The target is thiamin phosphate pyrophosphorylase from Clostridium: MFLITNRKLVNRERYFNTIEEAGKYGVKNIILREKDLSTEELIEVYIKIKELVPEETNIIINSNIEATRILKEKFIHLSFKDFKKNLEEVKSLQVGVSVHSILEAIEADRLGASYILVSPIFETQCKKGVTPKGINFIKEIKEKVNCKVIALGGINEHNFKEVLGAGADDFACMSLLFMSNNIKKSLDTFKAL

The starting design is a minibinder of 63 residues: RVEDAREFVEALRLFWAKVERDPRLAGLSHGQQLKEMIRFAKAYYAERGLDRDGWYRQLPARR

Modelled complex:
Amino acid sequence: MFLITNRKLVNRERYFNTIEEAGKYGVKNIILREKDLSTEELIEVYIKIKELVPEETNIIINSNIEATRILKEKFIHLSFKDFKKNLEEVKSLQVGVSVHSILEAIEADRLGASYILVSPIFETQCKKGVTPKGINFIKEIKEKVNCKVIALGGINEHNFKEVLGAGADDFACMSLLFMSNNIKKSLDTFKAL
Amino acid sequence: RVEDAREFVEALRLFWAKVERDPRLAGLSHGQQLKEMIRFAKAYYAERGLDRDGWYRQLPARR
Repeated sequence: MFLITNRKLVNRERYFNTIEEAGKYGVKNIILREKDLSTEELIEVYIKIKELVPEETNIIINSNIEATRILKEKFIHLSFKDFKKNLEEVKSLQVGVSVHSILEAIEADRLGASYILVSPIFETQCKKGVTPKGINFIKEIKEKVNCKVIALGGINEHNFKEVLGAGADDFACMSLLFMSNNIKKSLDTFKAL
Repeated sequence: RVEDAREFVEALRLFWAKVERDPRLAGLSHGQQLKEMIRFAKAYYAERGLDRDGWYRQLPARR
């Protein structure tokens, strides 16, 4: 499972506590998505998160190629546009790519994406006004790409099984955990399959 | 304390230059090198009497 960070959802204490608990209770991948932070600020947040989570928890920097290189991290997460724009610069990295169409998914895979983040699957506040793609989007993409397919958008305890049953290799959440009253219970539910 | 963050990033660049030159560090796995980087960061702040949690208090407030 993936957690995508957004410090604007909660206060500073809740932000780090949620991330620490996520790592403790089995989130393996954290996309550090804080676009308004400087390279220096993002590095400081990365160091703090790395101290709070298990060693095996992957911290994937979103967008900031400079921070990724300073930290000697092997993974980065990019938008489809930024991936295409920076192919040579990220050639040595493993890249996750956000995609919103079948054509983008196929192209990202062809260009060497390590995984694609396909969104939005269900209705979500983060993608207000965007029509959700639904389960069939996952099925169609999975038939056409070889990279891992990670689903995002409105995924929760009630619908995650449909997402996995459609062929997604994993799924991501953001507000579900940051806004949760019981992070352990949510994560235990996801593990019950 | 903004200048402290920039100085710390520069210290990280020097840390990685040392890893490249020191066979003991260069021979470590990537995961072990990241652990050494975290250890370096802890020592860096301790040596300078800096409170890393202090700069987190300067991040934009929650809604």

The site centres on a target helix that presents the acidic Glu40, Glu41, Glu44 and Glu51 alongside the nonpolar Ile43, Val45 and Ile47. The target's Ile70 and Leu71 extend the nonpolar surface on one side, and its Arg12 and Phe16 lie on the other. The binder meets this site with its first, third and fourth helices. All structures and effects on binding described here are computed predictions, not laboratory measurements.

The first round makes the swap V9I in the binder's first helix, where Val9 rests against the target's Glu40, Ile43 and Ile70. Predicted affinity is about the same, and the swap is not kept. Ile9 reaches Glu40 and Ile70 but not Ile43, and binder Arg6 leaves Glu40. The extra carbon seems tolerated without improving the fit.

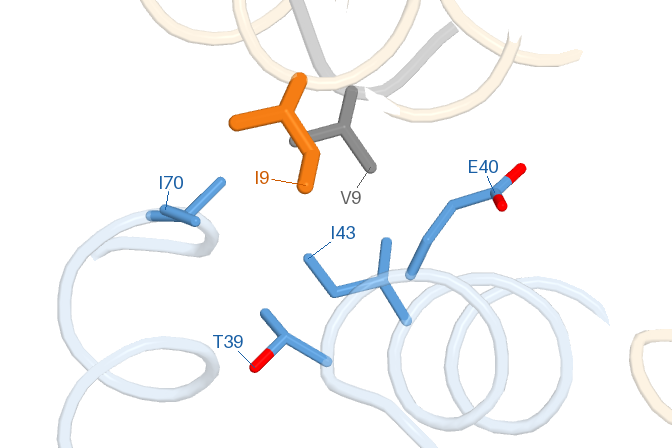
V9I with target Thr39, Glu40, Ile43 and Ile70; in close-ups the old side chain is gray, the new one orange and target residues blue. The close-ups each come from a single predicted structure, whose polar contacts are dashed; the text follows the consensus of the predictions, so the two can differ.

Round two pairs R6K with R52E. Binder Arg6 lies against target Glu40, while Arg52, in the fourth helix, forms a salt bridge with target Glu51. Predicted affinity hardly moves, so the starting design stays. Lys6 only grazes Glu40, Glu52 finds no lasting partner, and binder Tyr56 loses target Phe16, suggesting that these contacts count for little.

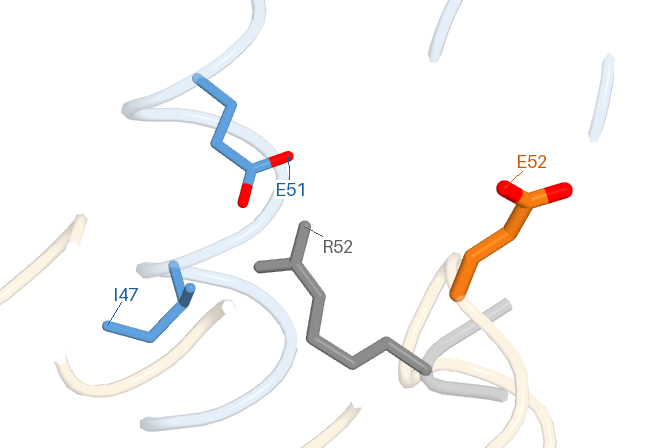
R52E beside target Ile47 and Glu51.

Round three applies V9N to the valine lying among target Glu40, Ile43 and Ile70. The variant is predicted to bind more weakly and is dropped. It cannot be placed reliably on the target, but a polar amide is probably a poor neighbour for two isoleucines, which accept either valine or isoleucine.

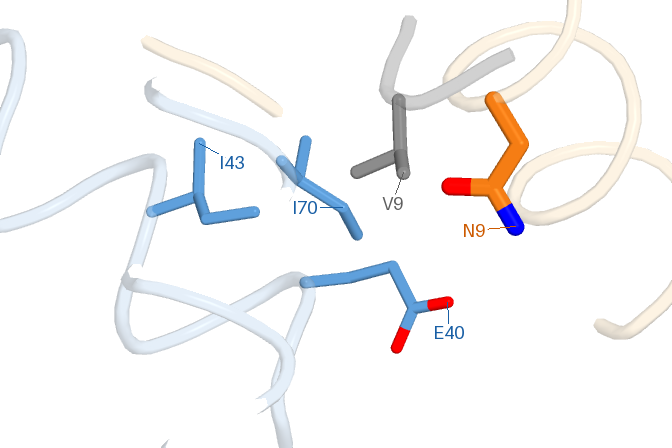
V9N with target Glu40, Ile43 and Ile70.

In round four, L12K alters a first-helix leucine touching target Ile70, and L59F alters a fourth-helix leucine that touches target Leu37 and hydrogen bonds through its backbone to target Arg12. Predicted affinity decreases, and neither swap is kept. The binding geometry becomes uncertain. A charge against nonpolar surface could be responsible, as could the bulkier ring.

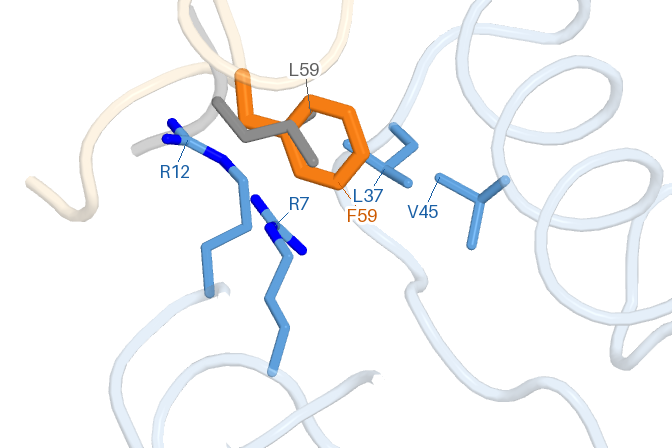
L59F among target Arg7, Arg12, Leu37 and Val45.

Round five combines F8E and I38M. Binder Phe8, in the first helix, covers target Glu44 and Ile47, and binder Ile38, in the third, meets target Ile47, Lys50 and Glu51. The pair is predicted to destabilize the complex and is set aside. No dependable arrangement emerges; the new glutamate may repel Glu44, or the flexible methionine may fit less well than a branched side chain.

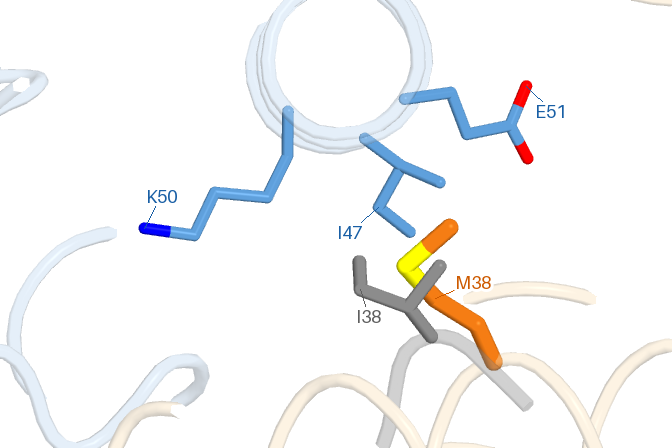
I38M near target Ile47, Lys50 and Glu51.

Round six tries F8S on the same phenylalanine, together with P60D at a fourth-helix proline that only brushes target Arg7, Arg12 and Asp36. Predicted affinity increases, making this the best design so far. Ser8 hydrogen bonds to target Glu44, while Asp60 just reaches Arg12. Along the binder's first helix, Ala5 gains target Glu41 and Leu12 gains target Ile43 and Leu71, whereas Val9 and Arg13 leave target Ile70 and Arg13 loses its salt bridge to target Glu66. A small hydroxyl plausibly suits the nearby carboxylate, though neither swap is tested alone.

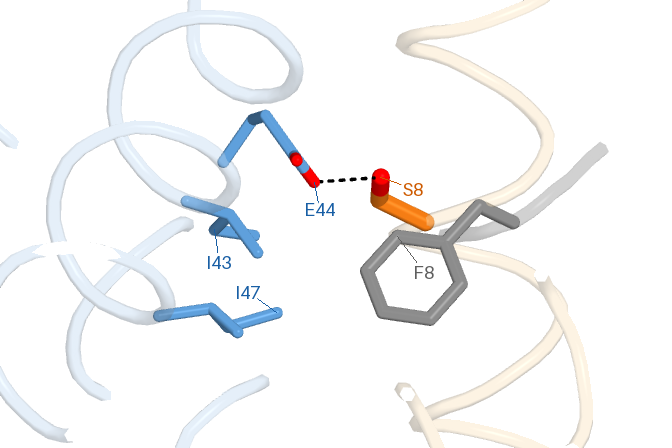
F8S with target Ile43, Glu44 and Ile47.

Round seven adds L12M and Y56R to that design. Binder Leu12 sits against target Ile43, Ile70 and Leu71. Tyr56, in the fourth helix, contacts target Arg12, Phe16, Glu44 and Lys48 and hydrogen bonds to the Glu44 backbone. Predicted affinity is far lower, and both swaps are discarded. The binder shifts: Arg56 holds nothing consistently, Met12 meets target Glu40, Ile43 and Ile70, and binder Ser8 loses its hydrogen bond. Removing the well-embedded tyrosine is the likelier cause, but methionine may contribute.

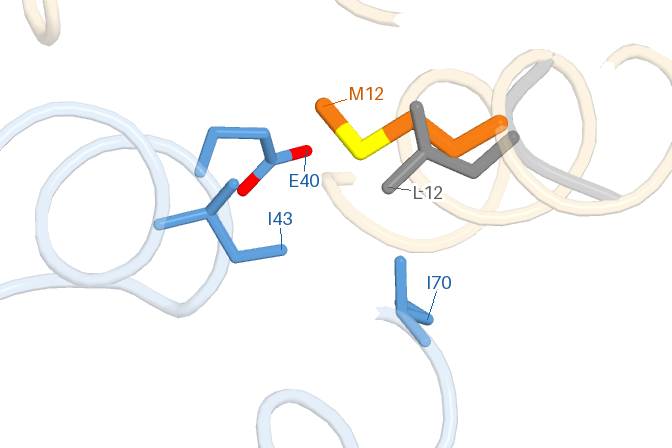
L12M with target Glu40, Ile43 and Ile70, the old binder superimposed on the new pose.

The swap in round eight is W16Q. This first-helix tryptophan hydrogen bonds to the backbone of target Ile70 and leans on target Lys72. The variant is predicted to bind far more weakly and is not retained. Its placement is unresolved. Since glutamine can also donate a hydrogen bond, the broad, rigid indole is probably what is missed.

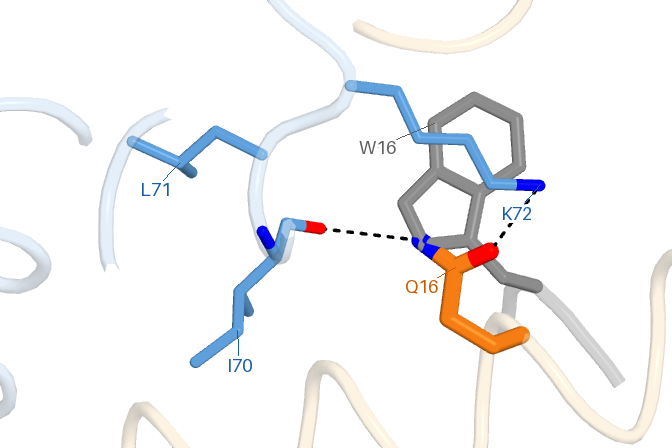
W16Q beside target Ile70, Leu71 and Lys72.

Round nine tests R52E alone, with binder Arg52 now bridging to both Glu44 and Glu51 of the target. Predicted affinity is essentially unchanged, and arginine stays. Glu52 makes no persistent contact, and binder Trp55 and Tyr56 lose packing against target Glu41 and Glu44, respectively. A new salt bridge from binder Lys42 to Glu51 may compensate.

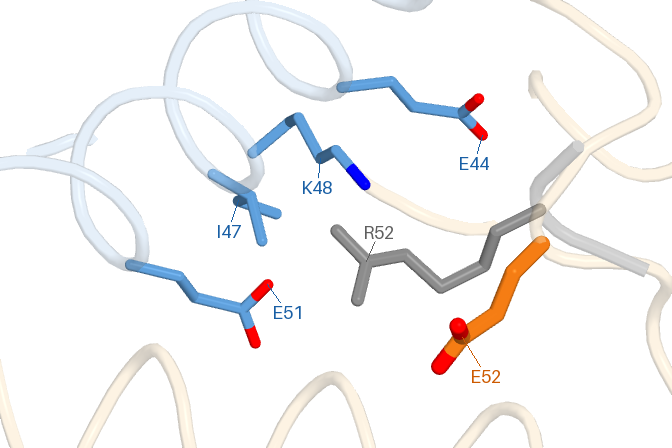
R52E with target Glu44, Ile47, Lys48 and Glu51.

Round ten brings A5R to the first helix, where alanine touches target Glu40 and Glu41. There is no appreciable change in predicted affinity, so the swap is left behind. Arg5 contacts Glu40 without forming a salt bridge. Binder Asp60 gains one with target Arg12 while binder Ser8 loses its hydrogen bond, perhaps an even trade.

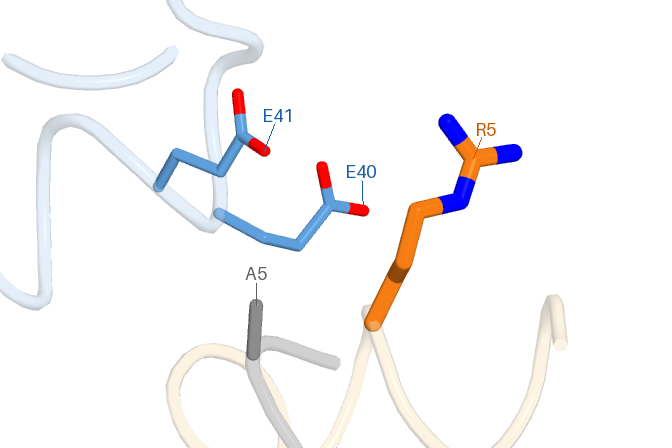
A5R next to target Glu40 and Glu41.

Round eleven makes L12V and I38V, shortening the binder leucine on target Ile43, Ile70 and Leu71 and the binder isoleucine on target Ile47 and Lys50. Together they are predicted to stabilize the complex, and both enter the best design so far. Val12 keeps Ile70 and Leu71, and Val38 adds target Glu51. Binder Val9 regains Ile70, binder Lys35 meets target Glu55, and binder Trp16 exchanges its hydrogen bond to Ile70 for contact with Leu71. Compact side chains may let their neighbours settle closer, although the share of each swap is unknown.

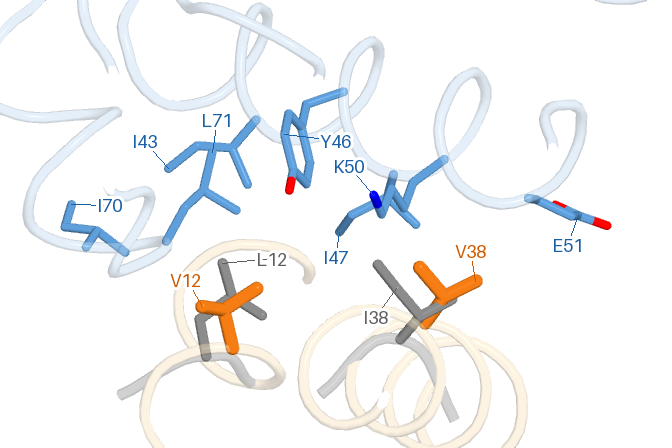
L12V and I38V with target Ile43, Tyr46, Ile47, Lys50, Glu51, Ile70 and Leu71.

In round twelve, E3L replaces a glutamate in the binder's N-terminal loop that has no regular partner on the target. Predicted affinity is much higher, and the swap is carried forward. Leu3 lies against target Glu44, binder Tyr56 hydrogen bonds to that residue's backbone, and binder Arg63 reaches target Asn11, though binder Arg52 comes near the likewise positive target Lys48. The gain likely reflects added packing, the removal of a negative charge near an acidic helix, or both.

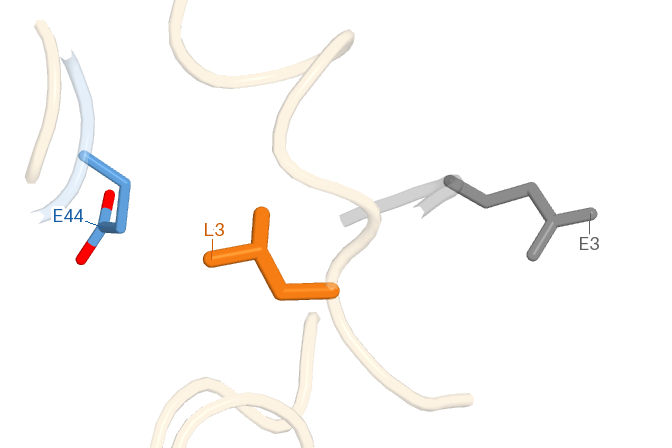
E3L with target Glu44, the old binder superimposed on the new pose.

Round thirteen introduces G31Y at a third-helix glycine that only skims target Glu55. Predicted affinity stays level, and glycine remains. Tyr31 contacts target Glu55, Glu56 and Asn58 and hydrogen bonds to Asn58, but binder Gln32 and Lys35 let go of Glu55. The new interactions appear merely to replace old ones.

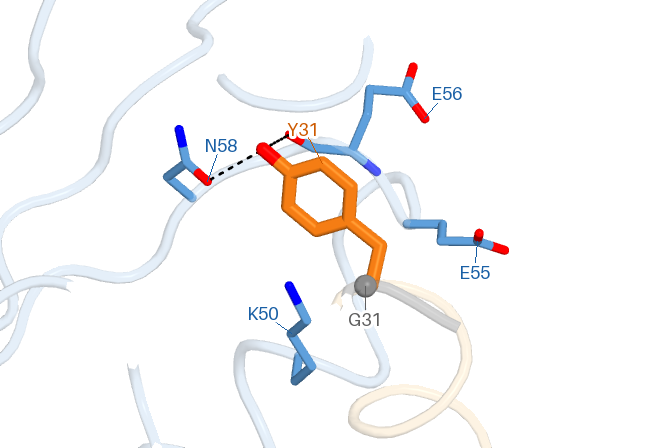
G31Y among target Lys50, Glu55, Glu56 and Asn58.

Round fourteen makes R52Y, replacing the binder arginine that pairs with target Glu44 and Glu51 close to target Lys48. Predicted affinity decreases sharply, and the swap is rejected. Tyr52 rests on Lys48, binder Tyr56 loses a hydrogen bond to Glu44, and binder Arg63 leaves target Asn11. Lost salt bridges alone do not explain this, because glutamate is tolerated here. The ring may instead disturb the arrangement around Tyr56.

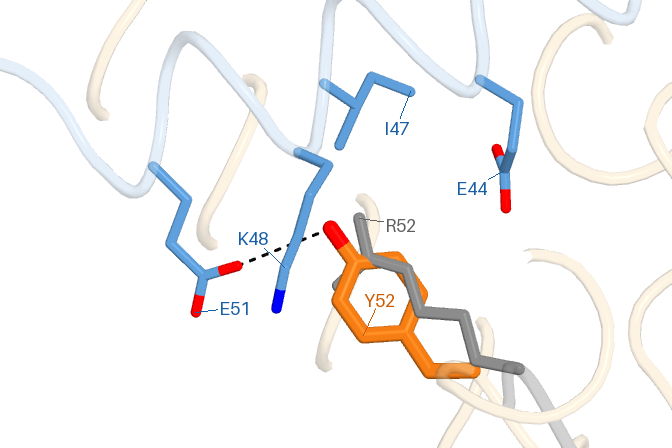
R52Y with target Glu44, Ile47, Lys48 and Glu51.

Round fifteen repeats R6K and R52E on the best design so far, whose Arg6 touches target Glu40 and whose Arg52 pairs with target Glu44 and Glu51. The variant is predicted to bind about as tightly and is not adopted. Lys6 scarcely reaches Glu40, and Glu52 sits against Glu44 despite their like charges. Binder Tyr45 gains packing on Glu44, while binder Arg63 loses target Asn11. Both arginines again seem dispensable.

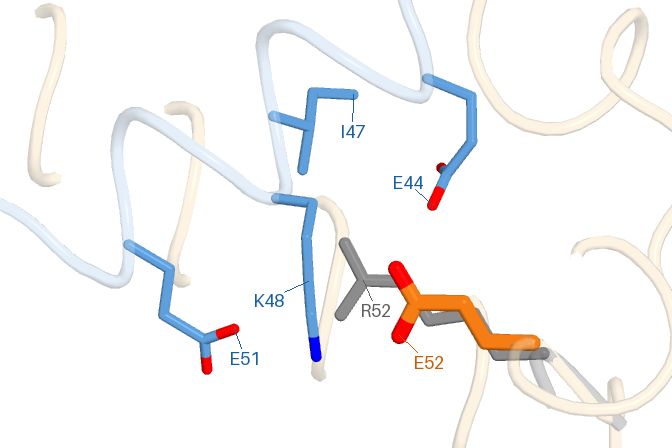
R52E amid target Glu44, Ile47, Lys48 and Glu51.

The best design overall comes from round twelve, carries E3L, F8S, L12V, I38V and P60D, and is predicted to bind far more tightly than the start: RVLDARESVEAVRLFWAKVERDPRLAGLSHGQQLKEMVRFAKAYYAERGLDRDGWYRQLDARR

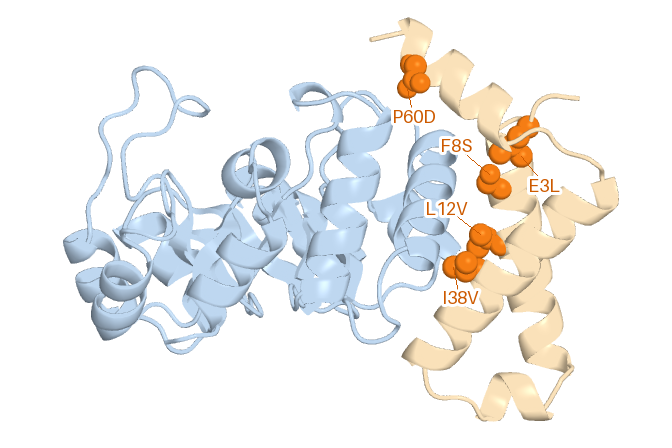
The final complex, with the target pale blue, the binder pale orange and side chains that differ from the start as orange spheres.

For this target, the predictions favor compact nonpolar side chains at binder positions 9, 12 and 38, over target Ile43, Ile47, Ile70 and Leu71, flanked by aromatic anchors. Binder Trp16, beside target Leu71 and Lys72, is the anchor supported by a single swap; the case for binder Tyr56, near target Arg12, Phe16 and Glu44, rests on its contacts and a paired swap. Around Glu44 the predictions favor leucine at binder position 3, the clearest single gain, and serine at position 8, tested only with aspartate at 60, which finally forms a salt bridge with target Arg12.

The predictions disfavor asparagine at binder position 9, glutamine at 16, glutamate at 3 and tyrosine at 52. With less certainty, since the swaps come in pairs, they also disfavor glutamate at 8, lysine or methionine at 12, methionine at 38, arginine at 56 and phenylalanine at 59. Salt bridges from position 52 and larger side chains at 5 or 31 do little for predicted affinity, which appears to depend more on close fit than on the number of contacts.